The target is arsenate reductase from Pseudomonadota.

Target sequence: MNTVIYGIPNCDSVKKARSWFESQDLSYTFIDFRKTAPSPLQVGNWIAAVGEKVLLNKRSTTWKNLSDDDRLKAEKGNALALLVAHPTLIKRPVLEHEGATTVGFNATDYATKFGR

Starting binder sequence: SRKLYEYLKGWSDEELKEILRIMYAHIFGVEEKKISDEKLKLLVKILKSSDGDELIEKFQKGANDVMAGKLTPEEAEEEFEKFVKEAKKRVKSQ

Co-folded model of the target and the binder:
């Protein structure tokens, strides 16, 4: 059973997701974006699965501190290079489970996905 | 990989060169600055050709083989370049 949660350990949504898994006695692997940056292929596959609008966290301080050129490139559909360069722009957690990708934590959605 | 190909195929040449440089360097352990502009132009031509979907698949296979420990980055690059050489013949004939 291959379940991977990607994100930043201090992020509230990531903490909630990990606590939810532990409360359900479900196994998972956690990957910290800051220690193991996602590969360009992984980011590309995530964008292809959920869309760059879903994956890109425009509420982050990192987004607000970007140059106007970088923000323009991302808004024209060129977010892949930006997300590879700045993993903190990736909305978290990213959940990979049985070949499917989801973004963000919602307890009801997780319960449905894992039959709880 | 088919979805990633579909996402990328409509991008400009300059945008594609940037992404292909990053992917190539990361998968095969090569410094980005050592990847020539000529190689990147070729990869863009291949991506926009009938071999484009297969180009993305070969990147994915290289990454998977290295991650699994089946090949070293150098060995994976050698296999990838065999595909590039064949695809080059097809895009050059146009």
């Amino acid at each position: 059973m291959n379940t991977v949660i990607y994100g930043i350990p201090n992020c509230d949504s990531v903490k909630k997701a990990r606590s939810w898994f532990e409360s359900q006695d479900l196994s998972y692997t956690f990957i910290d974006f800051r220690k193991t940056a996602p590969s360009p292929l992984q980011v590309g596959n995530w964008i292809a699965a959920v869309g760059e609008k879903v994956l890109l966290n425009k509420r982050s301080t990192t987004w607000k501190n970007l140059s106007d050129d970088d923000r323009l490139k991302a808004e024209k559909g060129n977010a892949l290079a930006l997300l590879v360069a700045h993993p903190t722009l990736i909305k978290r957690p990213v959940l990979e489970h049985e070949g499917a990708t989801t973004v963000g934590f919602n307890a009801t959605d997780y319960a449905t996905k894992f039959g709880r | 990989s088919r979805k990633l190909y579909e996402y990328l195929k409509g991008w400009s040449d300059e945008e594609l060169k940037e992404i292909l440089r990053i992917m190539y360097a990361h998968i095969f352990g090569v410094e980005e600055k050592k990847i020539s502009d000529e190689k990147l132009k070729l990869l863009v031509k291949i991506l926009k050709s009938s071999d484009g979907d297969e180009l993305i698949e070969k990147f994915q296979k290289g990454a998977n083989d290295v991650m699994a420990g089946k090949l070293t980055p150098e060995e994976a690059e050698e296999e990838f370049e065999k595909f590039v050489k064949e695809a080059k013949k097809r895009v050059k004939s146009q």

All structures and outcomes here are predicted by a model, and none has been checked by experiment.

## Design 1: Q60R

Q60, on binder helix 4, rests against target L41 and hydrogen-bonds to target N45. With arginine in its place, the design ranks far lower than the start, which remains the current lead. The model cannot place this variant reliably. The longer, charged side chain probably fails to reproduce the fit of the glutamine amide.

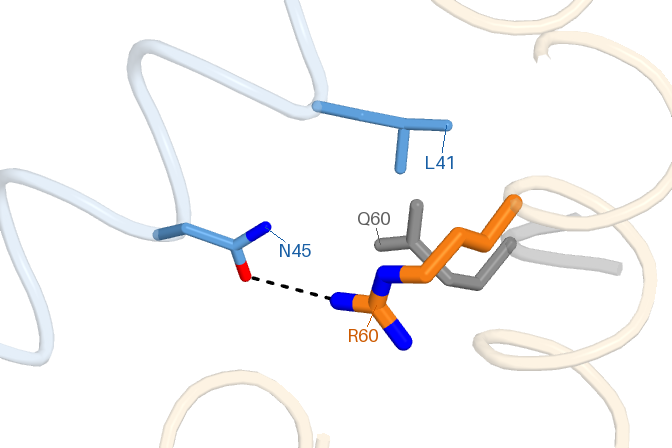
Q60R beside target L41 and N45, with the old side chain gray, the new one orange and target residues blue. Here and below, any dashes link polar atoms that lie close in one sampled model; the discussion ignores those that don't recur across predictions.

## Design 2: Y7N

On binder helix 1, Y7 lies against target I47 and forms a hydrogen bond with target E52. Asparagine here is expected to hurt badly and is dropped. No dependable bound structure emerges, but such a short side chain is unlikely to span both contacts.

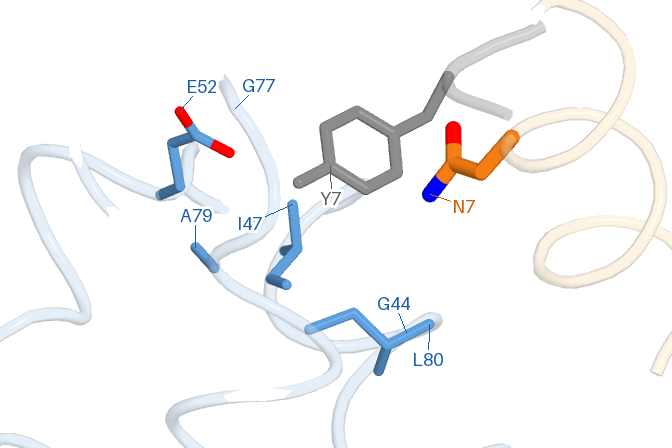
Y7N among target G44, I47, E52, G77, A79 and L80.

## Design 3: F59R

Arginine replaces F59, a residue of binder helix 4 that contacts target L41. The variant comes out far behind in the prediction and is set aside. Its placement is uncertain, though a charged group is plausibly a poor partner for a hydrophobic leucine.

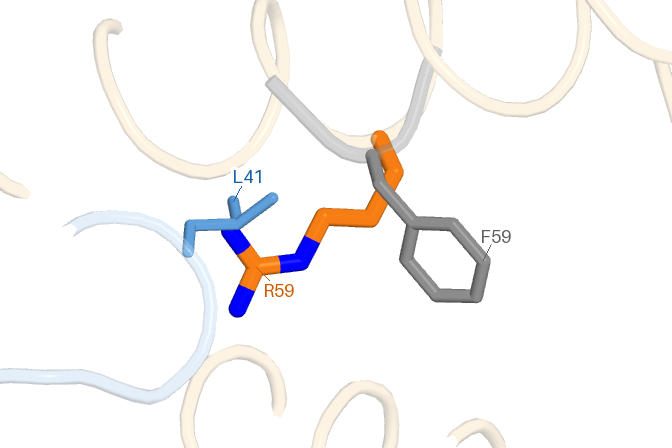
F59R near target L41, with the variant laid onto the earlier design's pose.

## Design 4: I19L

I19, on binder helix 2, sits against target L80 and A81. Its isomer leucine ranks lower, so isoleucine stays. The model settles on no clear binding arrangement. Since both residues are hydrophobic and equal in size, the position of the branch may be what matters.

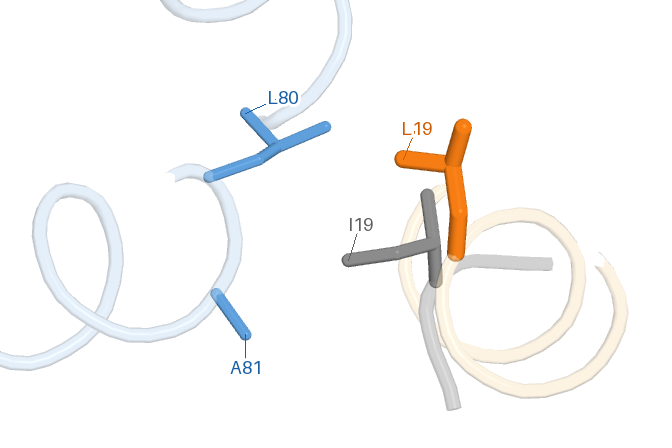
I19L next to target L80 and A81.

## Design 5: Y7H

Histidine now takes the place of binder Y7, the partner of target I47 and E52. Predicted affinity is lower, and the current lead stands. The new contacts cannot be assigned with confidence. Histidine keeps an aromatic ring but, like asparagine, may be too short and polar to stand in for tyrosine.

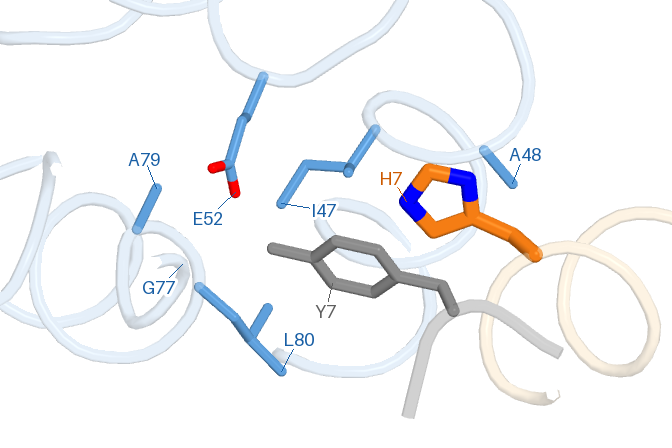
Y7H with target I47, A48, E52, G77, A79 and L80.

## Design 6: H26L

H26, on binder helix 2, leans on target S39 and P40. Changing it to leucine puts the design far behind in the prediction, and histidine is retained. Without a trustworthy model of this complex the reason is tentative: a flat, polar ring may suit the serine and proline better than a branched hydrocarbon does.

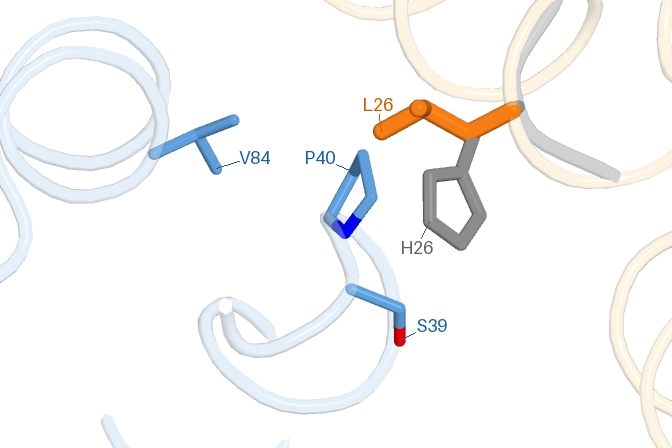
H26L near target S39, P40 and V84, with the variant laid onto the earlier design's pose.

## Design 7: E18D

E18, on binder helix 2, only grazes target N78 and A81. Shortening it to aspartate leaves the ranking about the same, and the mutation is not kept. D18 makes no lasting contact with the target, which probably costs little because glutamate contributes little in this background.

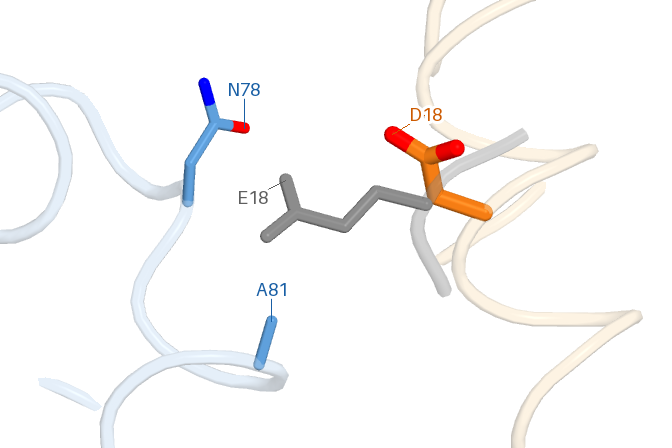
E18D beside target N78 and A81.

## Design 8: E15L

Leucine replaces E15, which hydrogen-bonds from binder helix 2 to N78 in a target loop. Predicted affinity is essentially unchanged, so the start remains the current lead. L15 brushes target K76 and N78, while binder Y7 gains contact with target A48 and binder I19 loses target A81. These gains and losses may roughly cancel.

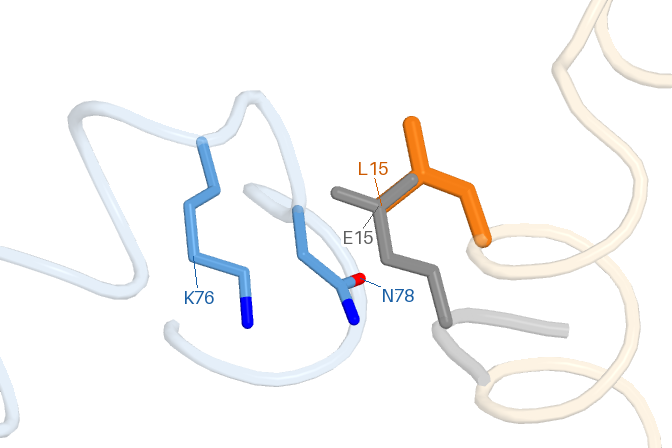
E15L facing target K76 and N78.

## Design 9: E15N

The same binder glutamate, with its hydrogen bond to target N78, becomes asparagine. The modelled interface improves greatly, making E15N the current lead. N15 touches target K76 and N78 only lightly, and binder I19 now reaches N78 as well. Removing the charge is unlikely to be the whole explanation, since leucine does that too. A small polar amide may let the helix settle against this loop, though the contacts do not explain so large a gain.

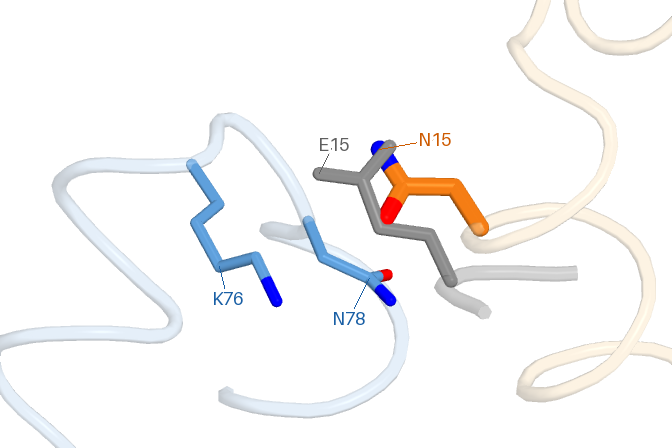
E15N facing target K76 and N78.

## Design 10: E18I

In the current lead, binder E18 forms a hydrogen bond with target N78. Isoleucine at this position is expected to hurt and is not carried forward. I18 merely skims N78, and binder I19 loses its contact with that residue. The likely cause is that a hydrocarbon side chain cannot supply the hydrogen bond.

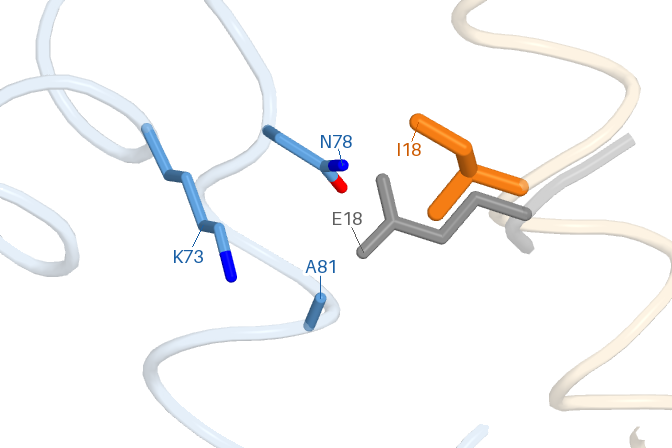
E18I with target K73, N78 and A81.

## Design 11: E18N

Asparagine replaces binder E18, again the hydrogen-bond partner of target N78. The design ranks lower, and glutamate stays. N18 has no stable target contact, and binder I19 again parts from N78. Polarity without reach seems insufficient. The earlier tolerance of aspartate fits this reading, because E18 lacks the hydrogen bond in the starting design.

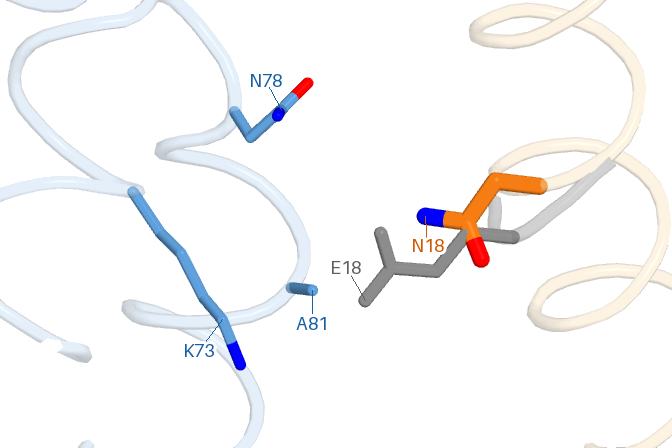
E18N with target K73, N78 and A81.

## Design 12: A63E

A63, on binder helix 4, makes only marginal contact with target L41. Glutamate comes out ahead in the prediction, and the current lead becomes E15N+A63E. E63 hydrogen-bonds to target S39 and lies along L41. It probably suits this mixed surface by offering methylene groups to the leucine and a carboxylate to the serine hydroxyl.

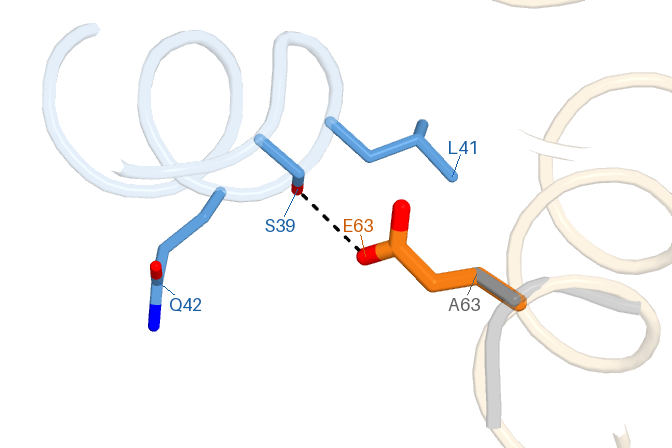
A63E near target S39, L41 and Q42.

## Design 13: I22L

I22, on binder helix 2, nestles against target P40 and A81. With leucine, predicted affinity is higher, so I22L joins the current lead. L22 keeps both partners, while binder N15 closes onto target N78 and binder F59 eases away from target L41. The different branching may slightly reseat the helix, although the residue's own contacts show no clear cause.

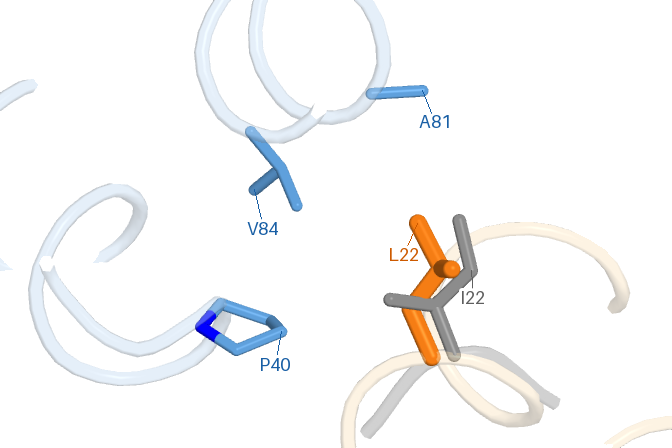
I22L against target P40, A81 and V84.

## Design 14: L22F

Phenylalanine replaces the new binder L22 at target P40 and A81. The modelled interface deteriorates sharply, and leucine is kept. F22 holds both contacts and adds target V84. Binder Y7 also gains target A48, and binder I27 and F59 gain target L41. However, Y7 loses its hydrogen bond to target E52, and binder W11 and N15 both lose their packing with target N78. The bulky ring probably levers the binder away from that loop, at a cost the added contacts do not repay.

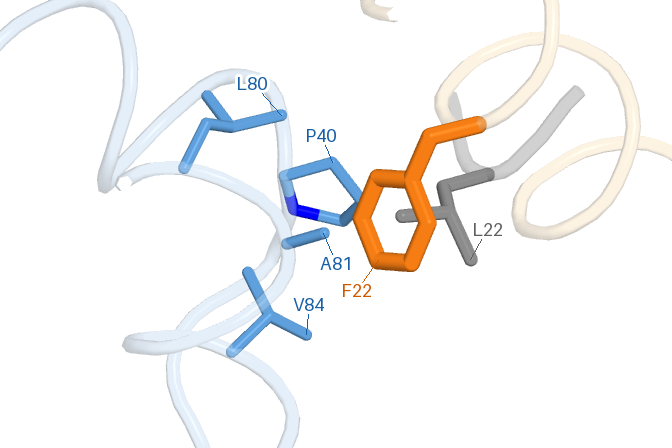
L22F among target P40, L80, A81 and V84.

## Design 15: F59M

Binder F59 scarcely reaches target L41 in the current lead. Methionine there ranks about level and is not adopted. M59 makes a similarly faint contact. Alongside the arginine result in the starting background, this suggests that hydrophobic character matters more here than the ring itself.

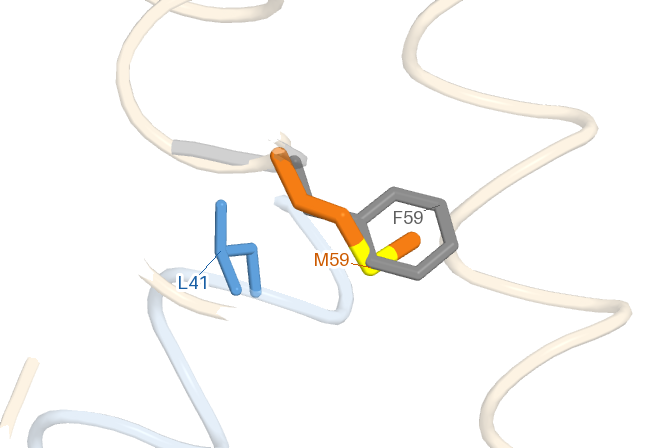
F59M beside target L41.

## Design 16: W11Q

W11, in the loop between binder helices 1 and 2, rests on target N78. Glutamine is expected to help, and the mutation enters the current lead. Q11 lightly touches target G77 and N78, and binder F59 regains its packing with target L41. A smaller, polar residue may sit more easily beside this target loop, but the contacts leave the reason open.

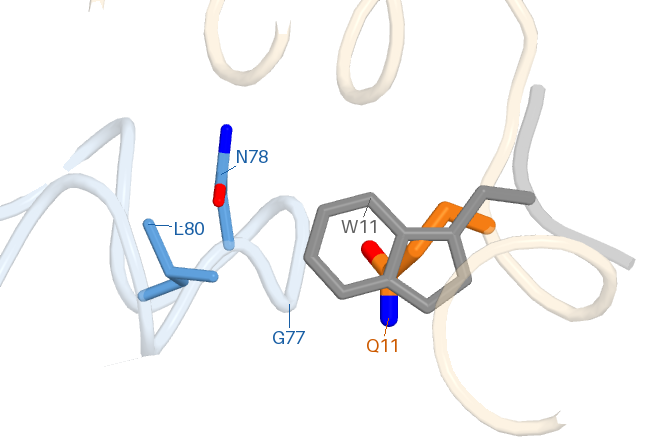
W11Q near target G77, N78 and L80.

## Final design

The best design is W11Q+E15N+I22L+A63E. It ranks far higher than the start, and its interface is predicted with confidence.

Final binder sequence: SRKLYEYLKGQSDENLKEILRLMYAHIFGVEEKKISDEKLKLLVKILKSSDGDELIEKFQKGENDVMAGKLTPEEAEEEFEKFVKEAKKRVKSQ

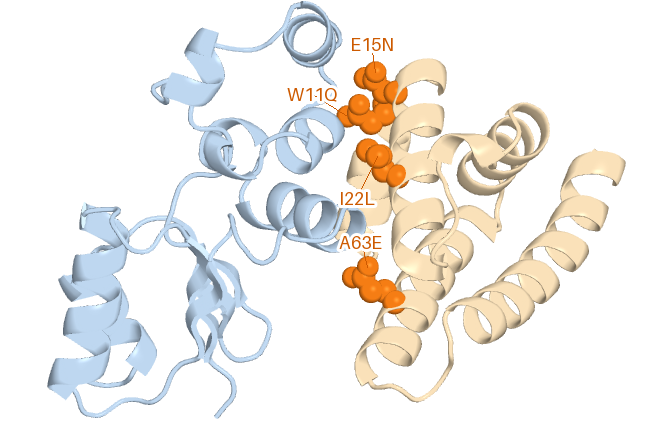
The whole final complex, with the target pale blue, the binder pale orange and side chains that differ from the start as orange spheres.

## What the predictions favor

The predictions favor closely fitted hydrophobic side chains over target P40, L41, L80, A81 and V84, supplied by binder I19, L22, M23 and F59. Shape appears to matter: isoleucine is preferred at 19 and leucine at 22, while 59 accepts phenylalanine or methionine.

Around this patch, they favor residues that combine packing with polarity. Binder Y7 covers target I47 and E52, near where binder L4 meets target G44, and binder H26 covers target S39 and P40. Binder Q60 and E63 both lie against target L41 while hydrogen-bonding to target N45 and S39, respectively.

Near target N78, the preference is for neutral amides at binder positions 11 and 15 and glutamate at 18. In the final model, N15 hydrogen-bonds to the backbone of target K76, and E18 bonds to N78 and forms a salt bridge with target K73. Binder E14, which is never varied, pairs with K76.

On the binder, the predictions argue against arginine at 59 or 60, smaller polar residues at 7, leucine at 19 or 26, phenylalanine at 22, and replacements at 18 that give up the hydrogen bond to target N78.